# Mutations in a minibinder against an Apea-like HEPN domain

A surface that mixes aromatic rings with acidic and basic side chains poses a chemical problem: a binder must displace water from the rings without leaving nearby charges unpaired. Here that surface belongs to an Apea-like HEPN domain-containing protein from Alphaproteobacteria, and its partner is a 74-residue minibinder. All structures and outcomes are computed, not measured in an experiment.

Target sequence: MRREGIDQDLRNLAFDFFYWFSRFEFALKEKRFLKSETTGARAEPNWDKFVKAHRAAYVVTPAGTALIAENPRRQIVGDPDHDFEDLPFSPNTADLDRVVAFAKTVRNNLFHGGKHGHDQWDDPDRMRRLLQLTITVLAELAALGDFGGDYDRYY

Starting binder sequence: NAFDNFEEFDAFFNKAFKKFFKKGDGKIDKKDYEAFKDPFRDIVDDGDYDPEAFKFLAELFFEEFRKRFFKFDR

Computed backbone of the complex, before any changes:
Amino acid sequence: MRREGIDQDLRNLAFDFFYWFSRFEFALKEKRFLKSETTGARAEPNWDKFVKAHRAAYVVTPAGTALIAENPRRQIVGDPDHDFEDLPFSPNTADLDRVVAFAKTVRNNLFHGGKHGHDQWDDPDRMRRLLQLTITVLAELAALGDFGGDYDRYY
Amino acid sequence: NAFDNFEEFDAFFNKAFKKFFKKGDGKIDKKDYEAFKDPFRDIVDDGDYDPEAFKFLAELFFEEFRKRFFKFDR
Repeated sequence: MRREGIDQDLRNLAFDFFYWFSRFEFALKEKRFLKSETTGARAEPNWDKFVKAHRAAYVVTPAGTALIAENPRRQIVGDPDHDFEDLPFSPNTADLDRVVAFAKTVRNNLFHGGKHGHDQWDDPDRMRRLLQLTITVLAELAALGDFGGDYDRYY
Repeated sequence: NAFDNFEEFDAFFNKAFKKFFKKGDGKIDKKDYEAFKDPFRDIVDDGDYDPEAFKFLAELFFEEFRKRFFKFDR
């Protein structure tokens, strides 16, 4: 990864991505989409519960379609270096499931260093597209979930 | 280095911004402030991340957060 090659516009976009990703997860927790409902447990966002609740009502958008078409891959253990693979969808996997899984993969891949041309930071034009698409998708999903001010709070 | 792991990042972030909450210069309530660190906490809890990428992103996030949400004399 070449940090000195990342311009200020891409830095701003990456920050905006973390901003809205954190808002979405905060809103999941506020709306009680939690991995555990046990009193005293750490509040962890449950994206799968959100998907289950909204799968039937979701109609994929142009941004969602474009994110699916970009097909960001997940990191897997390789030998000697880590590798990347397509997400393991079945033909029957719904659009909301795909869109959510790809949005999470974009976040995860920011934290992955890659060799052999798989690092998202090594392709800044694609990184920009993925970040912009995902920010748009997050806002659309927040509207789907009626998150209101739990999500849409600008500082 | 303050960005080598989440604990160091969290401590450094709090040290840098505590005075702005005291002075009233901060624009963010405490609950939302803590939530902004959650993507970094969550990736560490998942255990599937590159430490150098974490350090880079933590530094980037800190600098942009400072620029956008807190006034600094420049």

Each mutant is compared with its parent, the best binder design at that point.

## D50I

Binder Asp50, in a loop, touches target His112 and Gly113 and shares a backbone hydrogen bond with Phe111. Swapping in D50I is predicted to leave a far weaker binder. Isoleucine keeps both contacts but loses the bond, perhaps because its branched side chain distorts the loop.

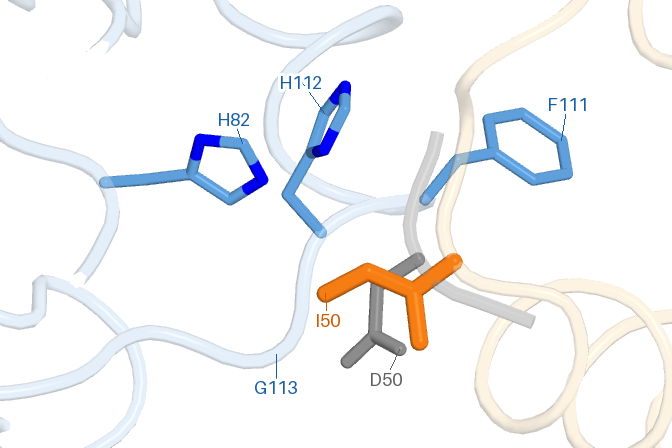
D50I (old side chain gray, new orange) beside target Phe111, His112 and Gly113 (blue). In every panel, a dashed line is a polar contact in that particular model; the text goes by what most predictions agree on, which may be fewer bonds.

## I43V

Binder Ile43, in helix 2, rests against target Asn108 and Phe111. For I43V, predicted binding stays about level, and the parent stands. Valine touches only Phe111, suggesting that the Asn108 contact contributes little here.

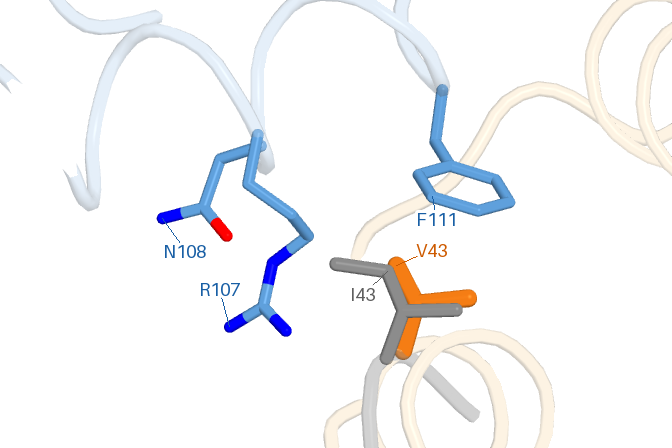
I43V with target Arg107, Asn108 and Phe111.

## R68I

Binder Arg68, in helix 3, lies on target Phe15 and forms a salt bridge with Asp16. With R68I, the modelled association seems to deteriorate. Isoleucine still reaches Phe15, but the salt bridge is gone, a likely cause. Binder Glu64 also loses its hydrogen bond to target Gln8.

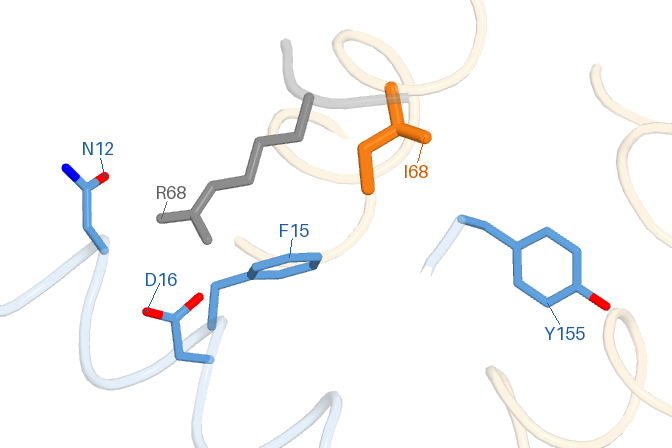
R68I with target Phe15 and Asp16.

## A53R

Binder Ala53, in helix 3, touches only target Phe111. The A53R mutant's predicted affinity rises above the parent's, making it the new parent. Arginine keeps that contact, reaches target Met1 and Trp121, hydrogen-bonds to the His112 backbone and pairs with Asp119. These gains apparently outweigh contacts lost elsewhere with target Arg153 and Tyr155.

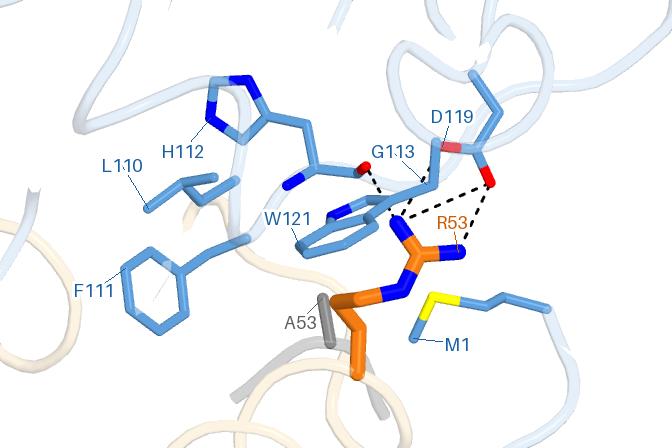
A53R with target Phe111, His112, Asp119 and Trp121.

## P39G

Binder Pro39, in helix 2, meets target Phe18, Phe21 and Ser22, and its backbone hydrogen-bonds to Arg107. Swapping in P39G is expected to leave a roughly equal binder, so proline stays. Glycine merely grazes the target, but new interactions may compensate, including binder Asp32 with target Tyr19 and binder Asp42 with target Lys29.

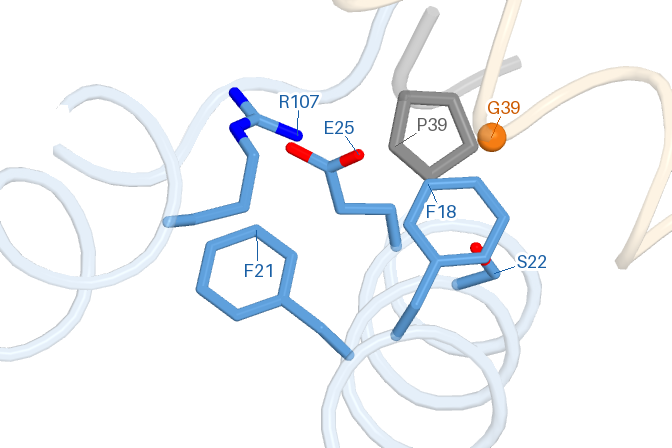
P39G with target Phe18, Phe21, Ser22 and Arg107.

## R41Y

Binder Arg41, in helix 2, lies against target Arg42 despite their like charges. For R41Y, predicted binding goes down sharply. Tyrosine finds no stable contact, and binder Pro39 loses its bond to target Arg107. These changes do not readily explain so large a drop.

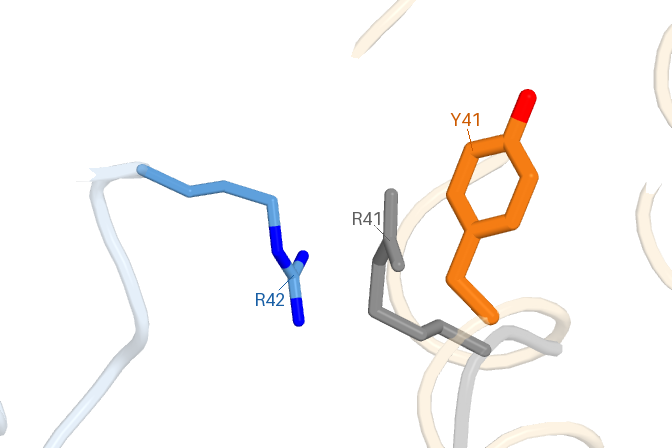
R41Y with target Arg42.

## R53Y

Binder Arg53 engages target Asp119 and the His112 backbone while touching Met1, Phe111 and Trp121. With R53Y, the modelled association seems to weaken. Tyrosine touches more residues and hydrogen-bonds to target Arg2 and Asp119, but both of arginine's polar links disappear. Accommodating it may disturb its neighbours, since binder Tyr49 leaves target Phe111.

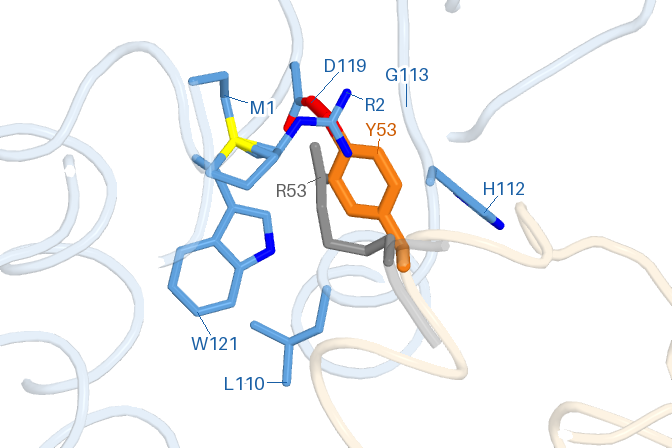
R53Y with target Arg2, His112, Asp119 and Trp121.

## R53F

Phenylalanine now replaces binder Arg53, the partner of target Asp119 and His112. The R53F mutant's predicted affinity stays about level with the parent's, and arginine is kept. The ring contacts target Met1, Ile6, Phe111, Gly113 and Trp121. Nonpolar packing can apparently substitute for the salt bridge, which suggests that tyrosine's difficulty lies in its hydroxyl group.

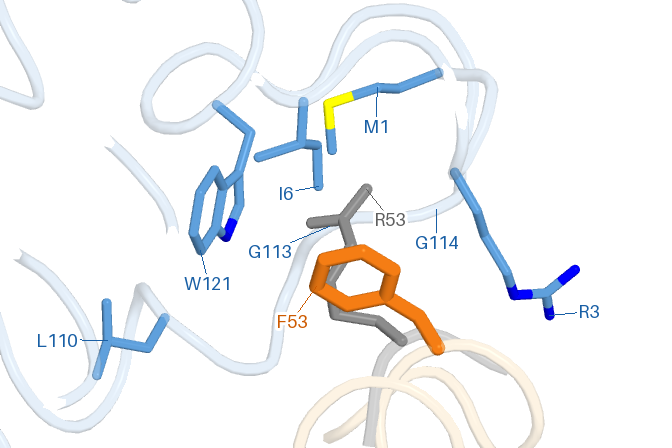
R53F with target Met1, Ile6, Gly113 and Trp121.

## F40L

Binder Phe40, in helix 2, contacts target Phe18 and Phe111. Swapping in F40L is predicted to leave a weaker binder. Leucine touches both rings but probably fills the space less well, and two of the binder's polar links to target Arg107 are lost.

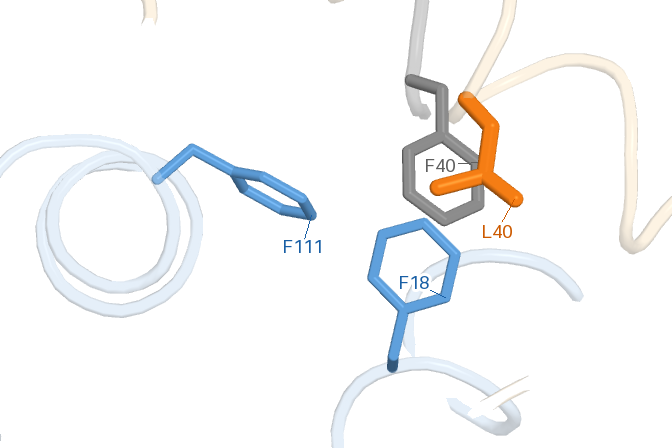
F40L with target Phe18 and Phe111.

## R68E

This mutation reverses the charge of binder Arg68, which contacts target Phe15 and Asp16. For R68E, computed binding goes down. Glutamate makes no lasting contact with the target, plausibly because Asp16 repels it.

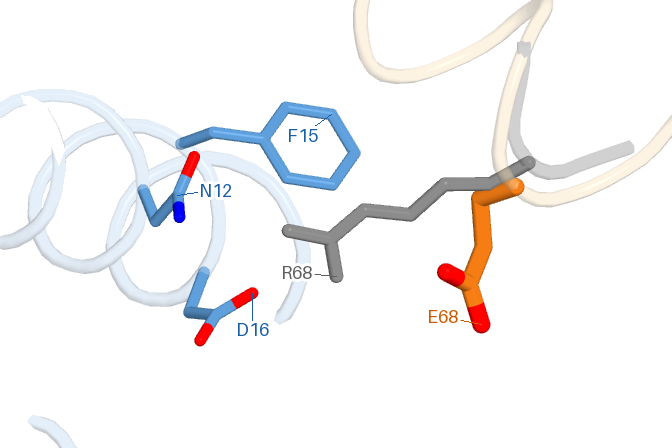
R68E with target Asn12, Phe15 and Asp16.

## F61T

Binder Phe61, in helix 3, covers target Ala14, Phe15, Phe18 and Leu110. With F61T, the predicted association seems to deteriorate. The small, polar threonine reaches only Phe15, probably leaving this hydrophobic patch underfilled.

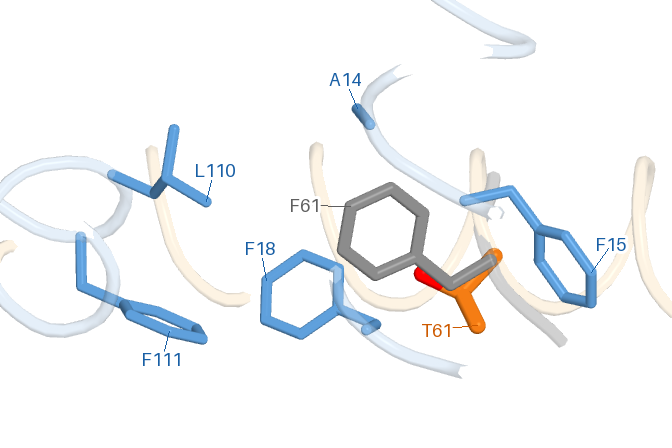
F61T with target Ala14, Phe15, Phe18 and Leu110.

## A35E

Binder Ala35, in helix 2, sits against target Phe26. The A35E mutant's predicted affinity sinks far below the parent's. Glutamate keeps the contact and even gains a salt bridge with target Lys29. The cost of crowding a carboxylate against an aromatic ring may exceed that gain.

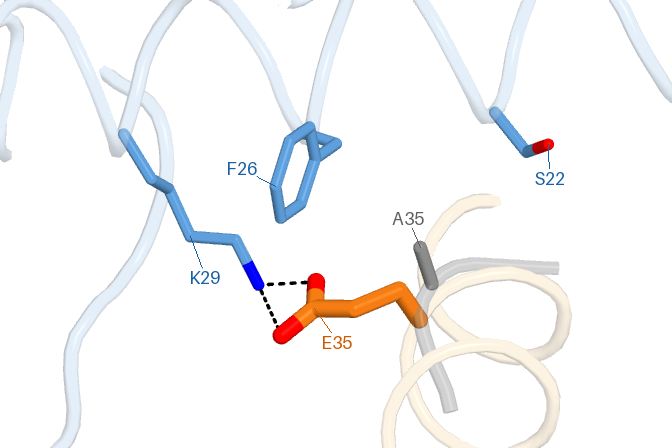
A35E with target Ser22, Phe26 and Lys29.

## R68H

Histidine replaces binder Arg68 opposite target Phe15 and Asp16. Swapping in R68H is expected to leave a weaker binder. Histidine retains the Phe15 contact and hydrogen-bonds to target Tyr154, but this mostly neutral ring apparently cannot make up for the missing salt bridge.

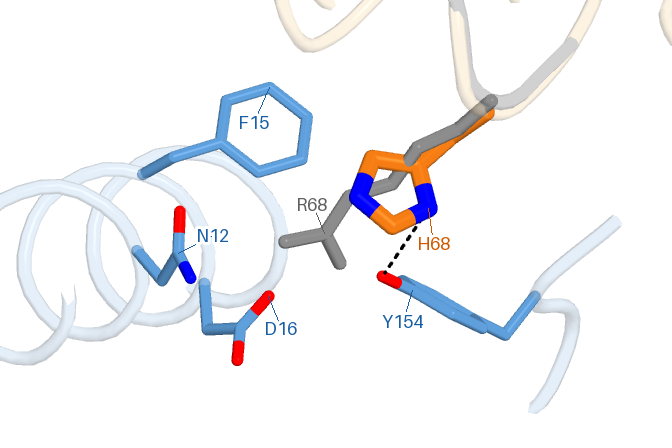
R68H with target Phe15, Asp16 and Tyr154.

## R68F

A nonpolar ring takes the place of binder Arg68, again beside target Phe15 and Asp16. For R68F, predicted binding goes down. Phenylalanine leaves both for target Tyr19, which loses its contact with binder Phe69. The absent Asp16 salt bridge is the likely common factor in the results at this position.

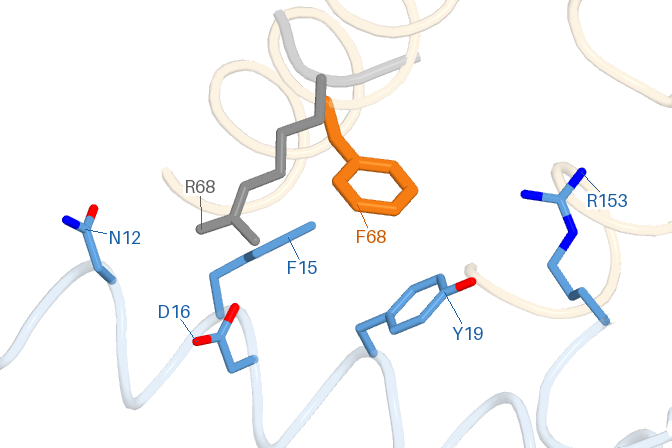
R68F with target Phe15, Asp16 and Tyr19.

## F40H

Binder Phe40, which spans target Phe18 and Phe111, becomes histidine. With F40H, the modelled association seems to deteriorate severely. The prediction gives no reliable placement of the binder, so new contacts cannot be assigned. A smaller, polar ring presumably suits these two phenylalanines poorly.

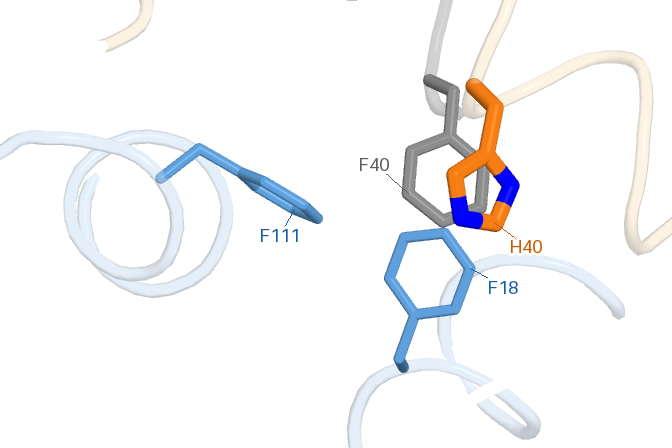
F40H with target Phe18 and Phe111.

## I43V on the A53R parent

In the parent carrying A53R, binder Ile43 touches target Arg107, Asn108 and Phe111. The I43V mutant's predicted affinity rises above this parent's, and the mutation is carried forward. Valine keeps the Arg107 and Phe111 contacts, binder Asp42 settles against target Arg107, and binder Asp29 regains its salt bridge with target Arg153. Because the same mutation is neutral in the starting design, the benefit may reflect a shift in fit that depends on binder Arg53.

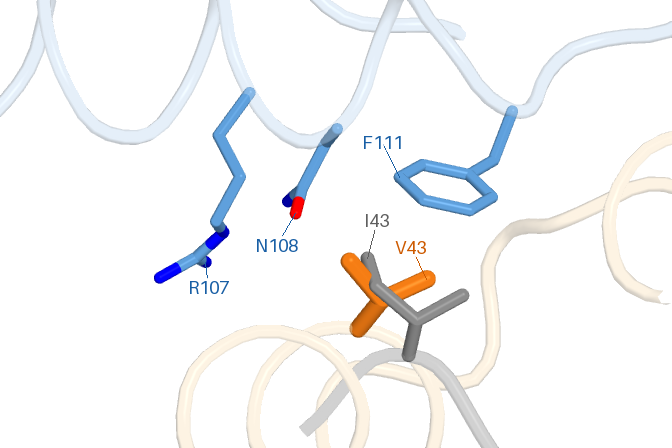
I43V on the A53R parent, with target Arg107, Asn108 and Phe111.

## D38L

Binder Asp38, in helix 2, pairs with target Lys29 but also lies near the negative Glu25. Swapping in D38L is predicted to leave a stronger binder, and the mutation is kept. Leucine rests against both target residues. This packing, together with relief of the repulsion, probably outweighs the lost salt bridge.

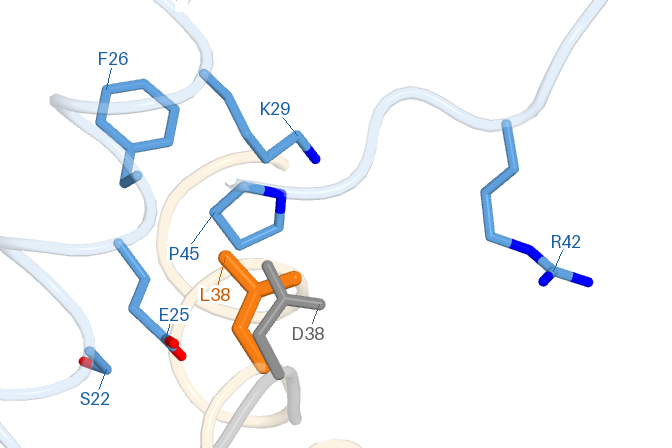
D38L with target Glu25 and Lys29.

## A53R, I43V and D38L together

The best design carries these three mutations. Its predicted binding is far better than that of the starting design, and its interface is modelled with confidence.

Final binder sequence: NAFDNFEEFDAFFNKAFKKFFKKGDGKIDKKDYEAFKLPFRDVVDDGDYDPERFKFLAELFFEEFRKRFFKFDR

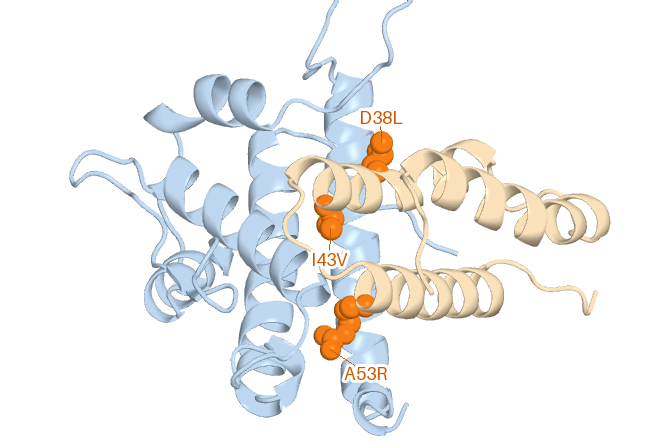
The final complex, with the target pale blue, the binder pale orange and the mutated side chains as orange spheres.

## What the target asks of a binder

The predictions favor a hydrophobic core over target Phe15, Phe18 and Phe111, with phenylalanine at binder positions 40 and 61. The smaller or more polar replacements tried there reduce predicted binding. Along binder helix 2, the preference is for alanine over glutamate at 35, leucine over aspartate at 38 and, once Arg53 is present, valine over isoleucine at 43.

Around that core, the predictions favor binder Arg68 opposite target Asp16 and binder Arg53 opposite target Asp119. Phenylalanine serves about as well at 53, but tyrosine does not. Binder Asp50, with its backbone bond to target Phe111, is worth retaining, as is binder Arg41, although each is compared with only one alternative and the role of Arg41 is unclear.

The changes to avoid are those that shrink the aromatic core, replace its nonpolar partners with polar groups or break the salt bridge to target Asp16. An added hydrogen bond or salt bridge does not by itself ensure better predicted binding.